# Side-chain changes in a minibinder against a cAMP receptor protein

The target is a cAMP receptor protein from Bacillota, a member of a family of bacterial transcription regulators. The site is a largely hydrophobic helical surface, bordered by charged residues and a loop with exposed backbone groups. The binder is a helical protein of 93 residues. All structures and binding effects described here are computed, and none has been measured.

Target sequence: MPDSRTLRLISETPLFQGLDGGFVARAAGRAKAVSFAAGETLFSEGGEARGLGILLCGKAHVYKAAGESRVLVSVLEPPAMTGASCLFVRDARPVTEALAVKPCRLAVFDEQTLRALMLENFALAENYMRYLAGRVRFLTGRIESIGSPGAAEKLMNYLALNAREGRLTLPMGYSALADALCVSRASLYRVLDALEAGGRLRRDGKTIYLLHMEEQET

Starting binder: RRRRRRRRESFLFFLFEFFTNDDRREIEKYLENLFYVVAFLAKNNKKFYRLASLVEDAFSDFPRVVPRNNRTTSREFREMFREFREFLREYRR

A model of the two together, with the target as the first chain:
Amino acid sequence: MPDSRTLRLISETPLFQGLDGGFVARAAGRAKAVSFAAGETLFSEGGEARGLGILLCGKAHVYKAAGESRVLVSVLEPPAMTGASCLFVRDARPVTEALAVKPCRLAVFDEQTLRALMLENFALAENYMRYLAGRVRFLTGRIESIGSPGAAEKLMNYLALNAREGRLTLPMGYSALADALCVSRASLYRVLDALEAGGRLRRDGKTIYLLHMEEQET
Amino acid sequence: RRRRRRRRESFLFFLFEFFTNDDRREIEKYLENLFYVVAFLAKNNKKFYRLASLVEDAFSDFPRVVPRNNRTTSREFREMFREFREFLREYRR
């Protein structure tokens, strides 16, 4: 039987937000509980999909292979949702790998369970569709907001040369940076905005923090 | 120093191109997911149509970010997209 902390975390997810507590408790009881030790793989690129997971305890890092290296593309903290891109699709194999940084516990909803829950409570179905549409709109906006690849390359080269431990405080304003990089101000702002919206960096005035993860909270 | 700088610069450029293509493929998966859910719900809930515009808007946004000659993405997804738009048109009647 799910405890009150588990039910609260599940209720905080986009999927269960605003739904009746009795329904959430019944849905949580139908999830598969899965645990991972620190260092274990939650899912592998090309492996089996497990369903829609909600992280209840622990922390995980999500990586994408990039040539011979890997890139951190997300950090999962409770109550992160994961695995929606592997549901109800022709190729359900994960395209990323997730590793437990701390011991993890997840509630996993498979496709059959989700279909049943959507039929039992249309508000859950509305939440799910709204979440998916939001992901599409977010990613579309990120792609459209990215300017010329040349401006992105010049900015990333500058950051790579001058950042230390993932941080750089600019010695000039952003307009002067655009001049120094030989790019238009519009192009520079578009690239910065896109990278920040996508969770690749964060700005605090002239200080830029390099990130490689998607934000998980409001 | 110069070798590490070139390698780091190439890696960062690769990441930019890689993430853009990865985002496009994720969008396709989310849209396929939405199509399934819409079809499933339409067969089981007559009130579903009130959300159709949200889904249709998400589908209409995607073509603007896909290169017109992207052969790895396009044929199967375009067929699914066409079928979904036909489904929505029929359902709204």
């Amino acid at each position: 039987m799910p405890d009150s902390r588990t039910l609260r975390l599940i209720s905080e997810t986009p999927l269960f937000q605003g739904l009746d507590g009795g329904f959430v408790a019944r849905a949580a009881g139908r999830a598969k509980a899965v645990s991972f030790a620190a260092g274990e793989t939650l899912f592998s690129e090309g492996g089996e999909a497990r369903g829609l997971g909600i992280l209840l305890c622990g922390k995980a890092h999500v990586y994408k292979a990039a040539g011979e290296s890997r890139v951190l593309v997300s950090v999962l903290e409770p109550p992160a949702m994961t695995g929606a891109s592997c549901l109800f699709v022709r190729d359900a194999r994960p395209v990323t790998e997730a590793l437990a940084v701390k011991p993890c516990r997840l509630a996993v909803f498979d496709e059959q369970t989700l279909r049943a829950l959507m039929l039992e409570n249309f508000a859950l179905a509305e939440n799910y569709m709204r979440y998916l549409a939001g992901r599409v709109r977010f990613l579309t906006g990120r792609i459209e907001s990215i300017g010329s690849p040349g401006a992105a390359e010049k900015l990333m080269n500058y950051l790579a040369l001058n950042a230390r431990e993932g941080r750089l405080t600019l010695p000039m304003g952003y307009s002067a940076l655009a001049d120094a990089l030989c790019v238009s101000r519009a192009s520079l702002y578009r690239v910065l905005d896109a990278l920040e919206a996508g969770g690749r960096l964060r700005r605090d005035g002239k200080t830029i923090y390099l990130l490689h993860m998607e934000e998980q909270e409001t | 120093r110069r070798r590490r700088r070139r390698r780091r610069e190439s890696f960062l450029f690769f990441l930019f191109e890689f993430f853009t293509n990865d985002d496009r493929r994720e969008i396709e998966k989310y849209l396929e997911n939405l199509f399934y859910v819409v079809a499933f719900l339409a067969k089981n809930n007559k009130k579903f149509y009130r959300l159709a515009s949200l889904v249709e808007d998400a589908f209409s946004d995607f073509p603007r970010v896909v290169p017109r000659n992207n052969r790895t993405t396009s044929r199967e997804f375009r067929e699914m997209f066409r079928e979904f738009r036909e489904f929505l048109r029929e359902y709204r009647r």

Each mutant is made from, and compared with, the current lead, meaning the best design so far. Changes are always in the binder and carry forward only when the mutant becomes the lead.

## The two ends of the first helix

Changing Phe11 to Leu and Phe19 to Ala is neutral in the calculation. Position 11 has no lasting target contact in either form. Phe19 rests against target Val71 and Arg200; alanine gives up these contacts, but binder Phe14 and Phe18 take them over, which may compensate.

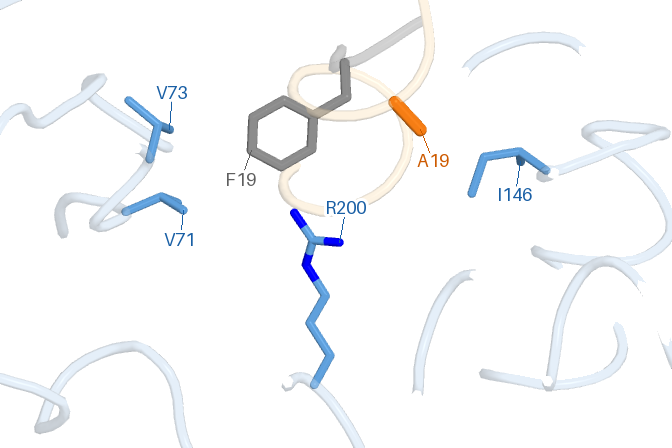
Phe19 to Ala near target Val71, Val73, Ile146 and Arg200, with the old side chain gray, the new one orange and target residues blue. Dashes in these pictures mark polar contacts in a single prediction; a bond that most other predictions lack is treated as absent in the text.

Val38 to Ala, Leu41 to Arg and Asn45 to Met are together strongly disfavored. In the lead, Leu41 lies against target Ala125 and Met129, while Val38 and Asn45 graze target Met129 and Phe122, respectively. The mutant cannot be placed reliably, so poorer hydrophobic coverage is only a possible explanation.

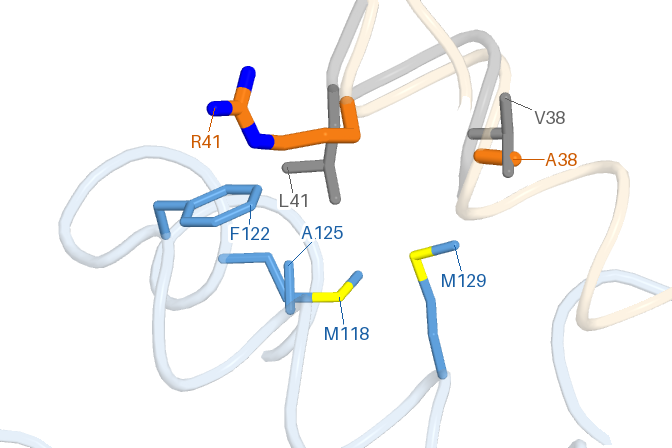
Leu41 to Arg and Val38 to Ala beside target Met118, Phe122, Ala125 and Met129.

The calculation is indifferent to Val38 to Trp with Ala58 to Met. Tryptophan meets target Met129 more fully, and methionine reaches target Arg130 while keeping Ala133. Losses elsewhere, including the salt bridge from binder Arg64 to target Glu144, may offset this packing.

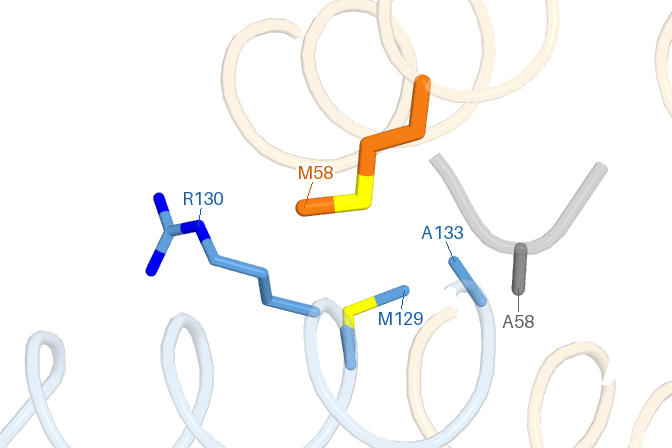
Ala58 to Met near target Met129, Arg130 and Ala133, with the old binder overlaid on the new pose.

Leu41 to Arg with Asn45 to Leu is neither favored nor disfavored. Arg41 keeps target Ala125 and exchanges Met129 for Phe122, while position 45 stays peripheral. Since arginine is tolerated here, the earlier setback more likely involves Ala38, Met45 or the combination.

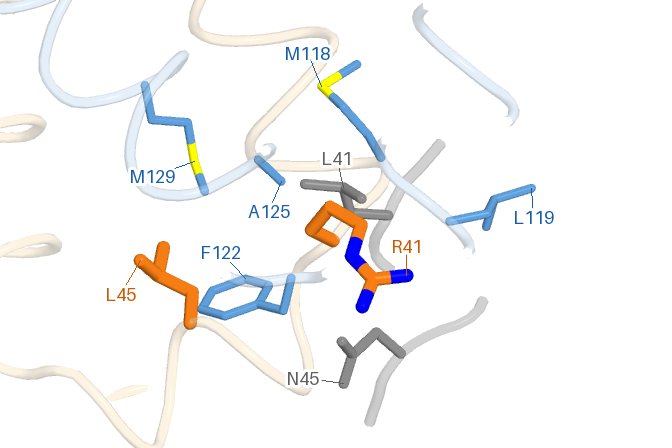
Leu41 to Arg and Asn45 to Leu near target Phe122, Ala125 and Met129.

## The charged rim and neighboring surface

Glu26 to Ile with Leu51 to Trp leaves predicted binding about the same. Either side chain at 26 leans on target Leu139. Trp51 keeps the leucine's partners, adds target Arg130 and hydrogen-bonds to target Glu126, yet the extra contacts bring no net advantage.

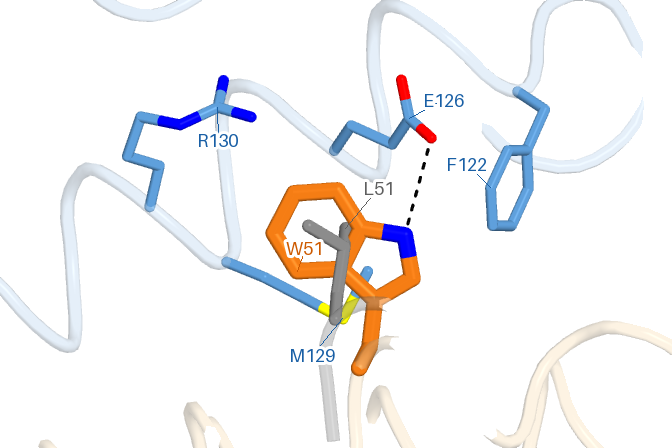
Leu51 to Trp among target Phe122, Glu126, Met129 and Arg130.

The mutant carrying Asp23 to Leu and Glu32 to Gln comes out level with the current lead. Salt bridges to target Arg142 and Arg90 disappear, although Leu23 still touches target Ile143 and Gln32 retains the hydrogen bond to the Arg90 backbone. Exposed ion pairs often contribute little because water competes for both partners.

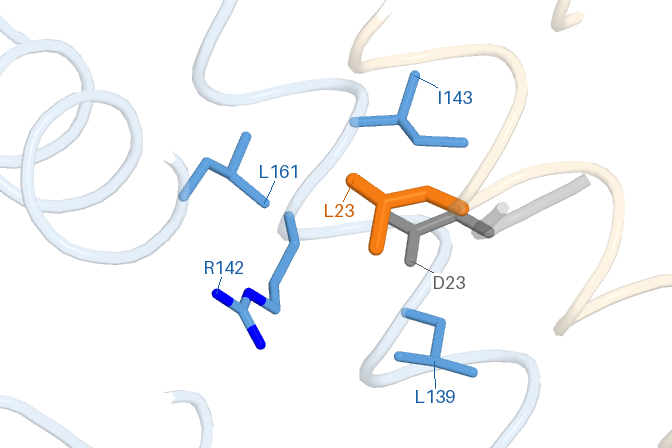
Asp23 to Leu near target Leu139, Arg142 and Ile143.

Glu9 to Gln and Arg64 to Gln make little difference to the calculation. Position 9 only brushes target Asn157 before and after. Gln64 loses the salt bridge to target Glu144, suggesting that this pair is also dispensable.

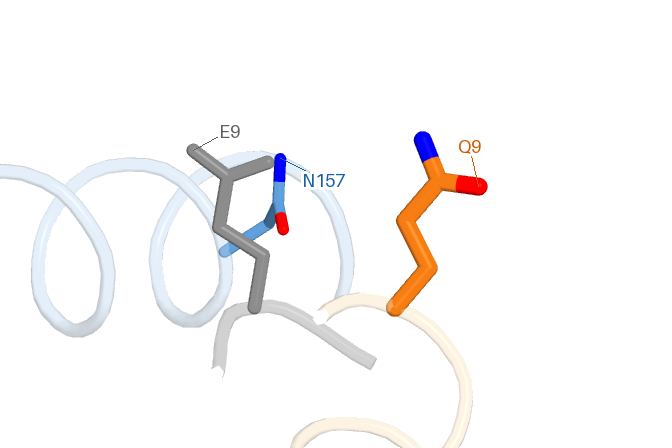
Glu9 to Gln beside target Asn157, with the old binder overlaid on the new pose.

Pairing Asp23 to Ala with Leu41 to His is neutral. Alanine keeps target Ile143 but loses Leu139 and Arg142. Histidine leaves target Met129 and settles among Met118, Leu119, Phe122 and Ala125, so position 41 appears able to accommodate quite different side chains.

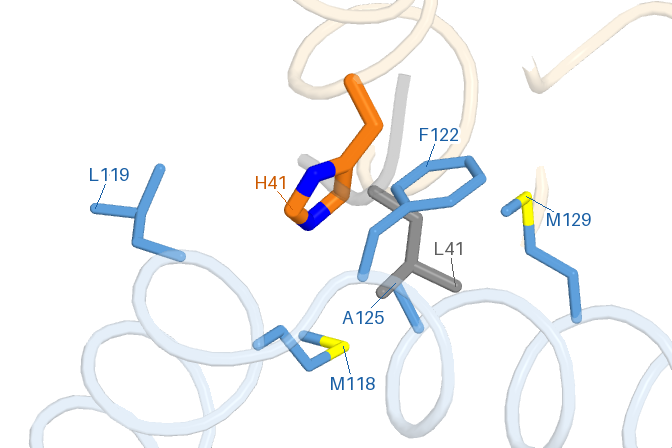
Leu41 to His among target Met118, Leu119, Phe122, Ala125 and Met129.

## The center of the first helix and its flanks

Leu34 to Pro with Phe40 to Ser is disfavored by the calculation. In the lead, Leu34 covers target Met129 and Leu132, and Phe40 covers target Arg115 and Leu119. No dependable pose emerges for the mutant. Proline may disrupt the helix and serine removes a broad nonpolar surface, but their effects cannot be separated.

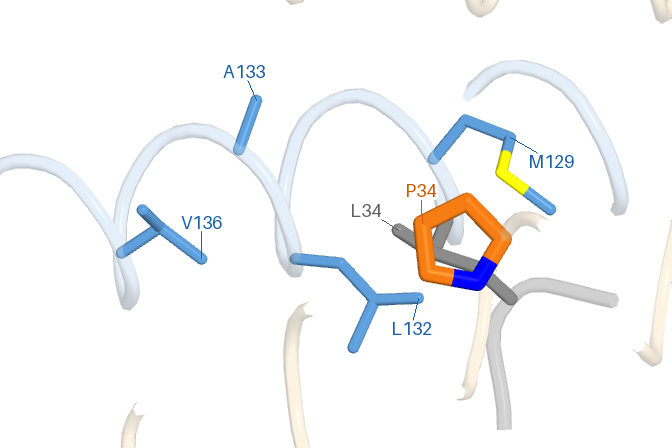
Leu34 to Pro opposite target Met129, Leu132, Ala133 and Val136.

Leu15 to Tyr, Asp23 to Ala and Arg64 to Ile together roughly match the current lead. Position 15 loses a marginal contact with target Ala66, and the binder shifts. The salt bridges to target Arg142 and Glu144 are now absent simultaneously, again suggesting that neither anchors the complex.

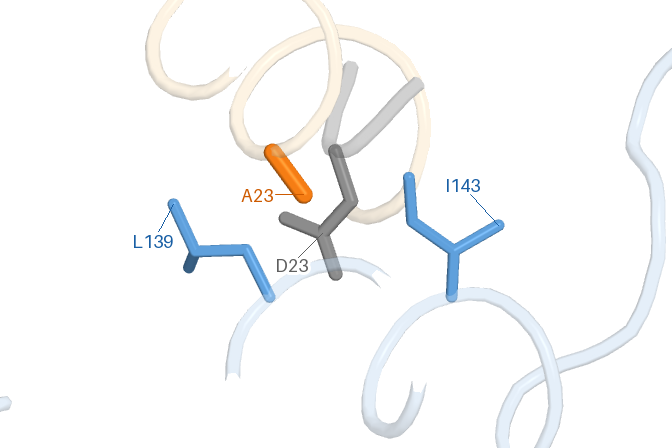
Asp23 to Ala near target Leu139 and Ile143, with the old binder overlaid on the new pose.

The calculation disfavors Glu9 to Ile combined with Asn33 to Lys and Leu34 to Tyr. Asn33 hydrogen-bonds to target Tyr128 and the backbone of target Ala84 and Leu87; lysine instead bonds to the target Ser85 backbone, and the binder moves. Tyr34 retains the leucine's partners, and Ile9 makes no stable contact. Loss of the compact amide's bonding network is a plausible cause, though the bulk of tyrosine may contribute.

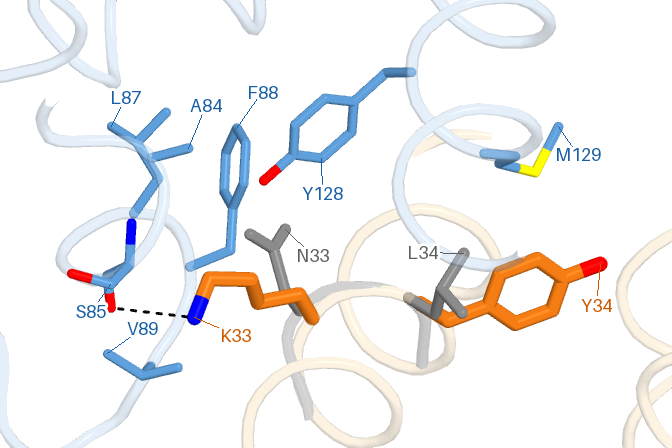
Asn33 to Lys and Leu34 to Tyr near target Ala84, Ser85, Leu87, Tyr128 and Met129.

Phe19 to Thr with Leu34 to Glu is strongly disfavored, and the mutant has no trustworthy placement. Position 19 has already tolerated losing its ring, so suspicion falls on Glu34. Burying a carboxylate where leucine meets target Met129 and Leu132 would be expected to be costly.

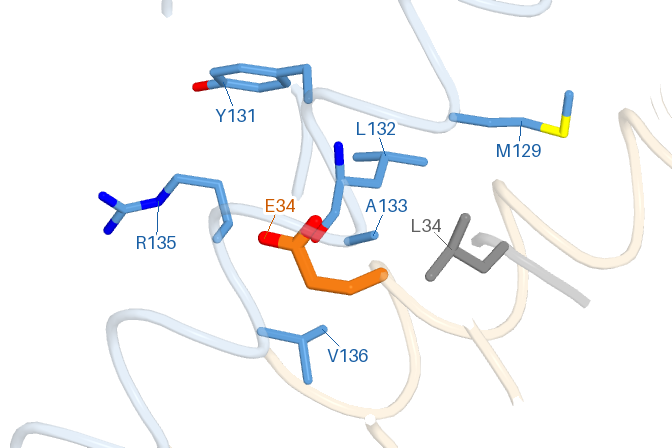
Leu34 to Glu near target Met129, Leu132 and Val136, with the mutant overlaid on the earlier design's pose.

## The target loop and long helix

Phe19 to Glu with Lys29 to Gln is favored by the calculation, and this mutant becomes the current lead. Glu19 only skims target Lys64 and Val71. Gln29 trades the lysine's hydrogen bonds to the backbone of target Asp91 and Arg93 for light contacts along that loop. The contacts do not readily explain the gain, although less positive charge near target Lys64 and Arg93 might help.

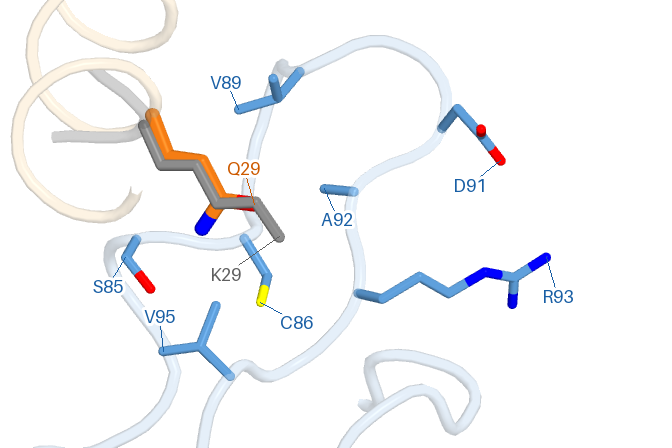
Lys29 to Gln beside target Ser85, Val89, Asp91 and Arg93.

The calculation favors Leu54 to Ile with Asp61 to Glu, and both changes carry forward. Ile54 adds target Met129 to the existing contact with Arg130. Whereas Asp61 scarcely reaches target Thr140, the longer glutamate lies against target Val136 and forms a salt bridge with Arg137. Either change may seat the second helix better.

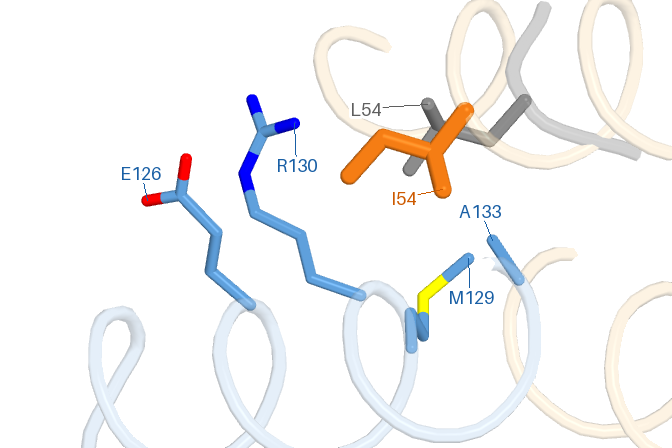
Leu54 to Ile near target Glu126, Met129, Arg130 and Ala133.

Leu31 to Phe with Glu32 to Arg is heavily disfavored. The two positions still touch target Val136 and Val89, respectively, but the binder shifts, and its Leu41 and Phe48 lose target Leu119. The larger ring may crowd the interface, or the reversed charge may be repelled by target Arg90; neither change is tested alone.

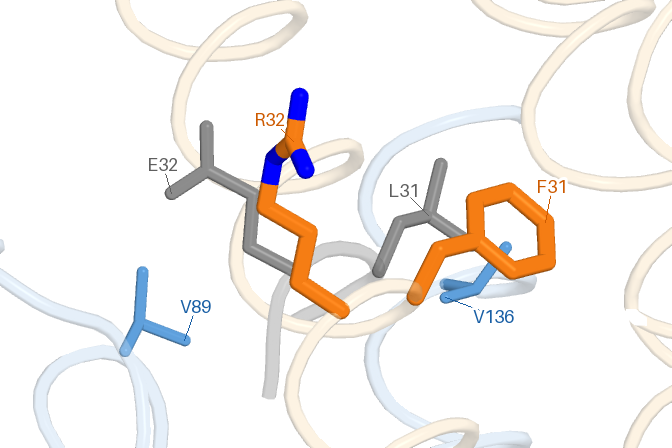
Glu32 to Arg and Leu31 to Phe beside target Val89 and Val136.

## The outer edges of the helical surface

Changing Phe14 to Arg and Thr20 to Ile has no appreciable computed effect. Position 14 releases target Ala66, and position 20 moves from target Ile143 to Ile146. This edge of the interface seems permissive.

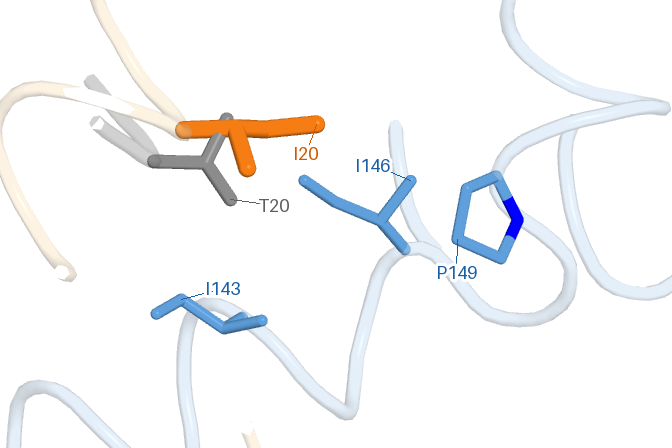
Thr20 to Ile near target Ile143, Ile146 and Pro149.

Arg24 to Val, Ile27 to Met and Arg68 to Tyr are jointly favored, giving a new lead. Val24 sits against target Ile143, which the arginine hardly reached, and Met27 adds target Val136 to Leu139. Where Arg68 had no persistent partner, tyrosine covers target Ile143, Glu144 and Gly147 and hydrogen-bonds to Arg190. Fuller coverage around target Ile143 probably helps, but the credit belongs to the set.

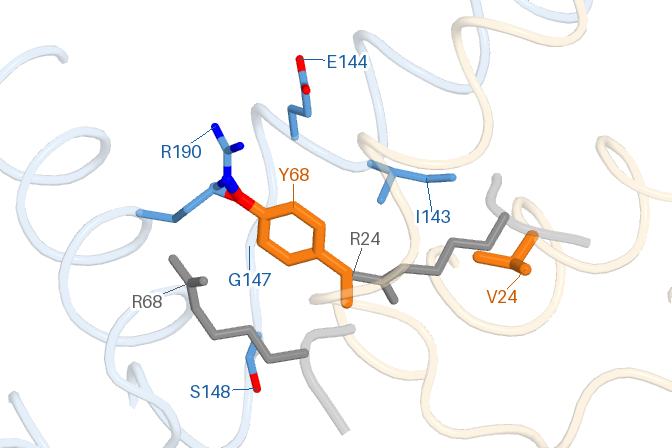
Arg68 to Tyr and Arg24 to Val near target Ile143, Glu144, Gly147 and Arg190, with the old binder overlaid on the new pose.

The calculation strongly disfavors Lys46 to Glu with Lys47 to Val. Position 46 stays clear of the target, and position 47 still touches target Phe122. However, the pose changes and binder Phe48 loses target Leu119 and Phe122. The cause may be indirect, through altered charge or valine's weaker helix preference at the start of the second helix.

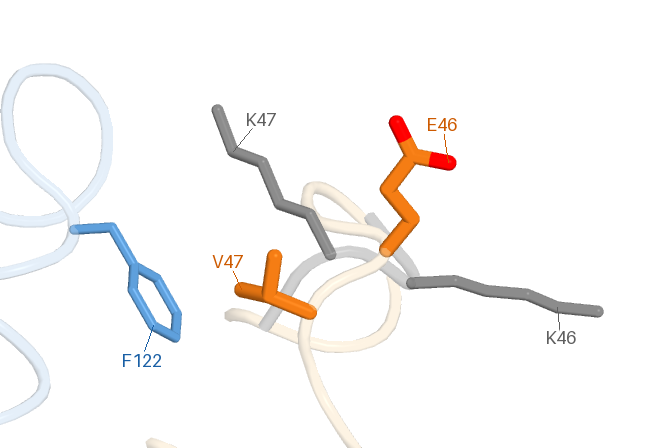
Lys47 to Val and Lys46 to Glu near target Phe122.

## The whole interface

The best design combines Phe19 to Glu, Arg24 to Val, Ile27 to Met, Lys29 to Gln, Leu54 to Ile, Asp61 to Glu and Arg68 to Tyr. It is strongly favored over the starting binder, and its interface is predicted with confidence.

Final binder: RRRRRRRRESFLFFLFEFETNDDVREMEQYLENLFYVVAFLAKNNKKFYRLASIVEDAFSEFPRVVPYNNRTTSREFREMFREFREFLREYRR

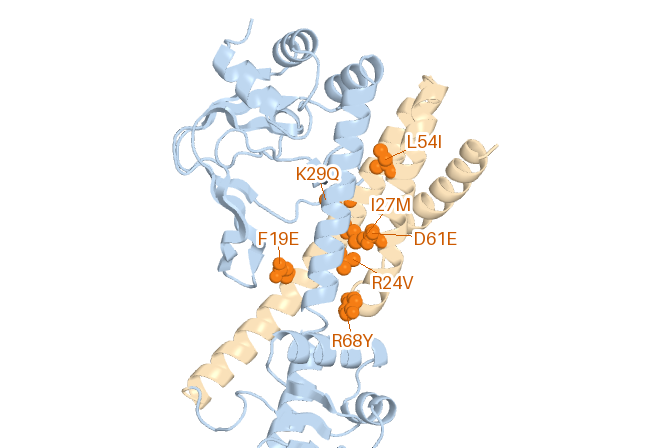
The final complex, with the target pale blue, the binder pale orange and side chains that differ from the start as orange spheres.

The predictions favor a hydrophobic first-helix face, with binder Tyr30, Leu34 and Val37 covering the patch around target Phe88, Met129 and Leu132, and Asn33 supplying hydrogen bonds to the target backbone and Tyr128. The roles of Tyr30 and Val37 are inferred from contacts alone. On the second helix, Phe48 and a large nonpolar residue at 51 cover target Phe122, while Ile54 and Glu61 are favored as a pair. Farther along, the preferred set places nonpolar residues at binder positions 24 and 27 and tyrosine at 68, around target Leu139 and Ile143. Neutral Gln29 together with Glu19 is also preferred.

Rim salt bridges from binder positions 23 and 64 appear optional, and extra bulk at 38, 51 or 58 brings no evident benefit. Judging from combined changes, the predictions argue against proline or negative charge at 34, lysine at 33 with tyrosine at 34, phenylalanine at 31 with arginine at 32, and glutamate at 46 with valine at 47. Alanine at 38 together with arginine at 41 and methionine at 45 is likewise disfavored.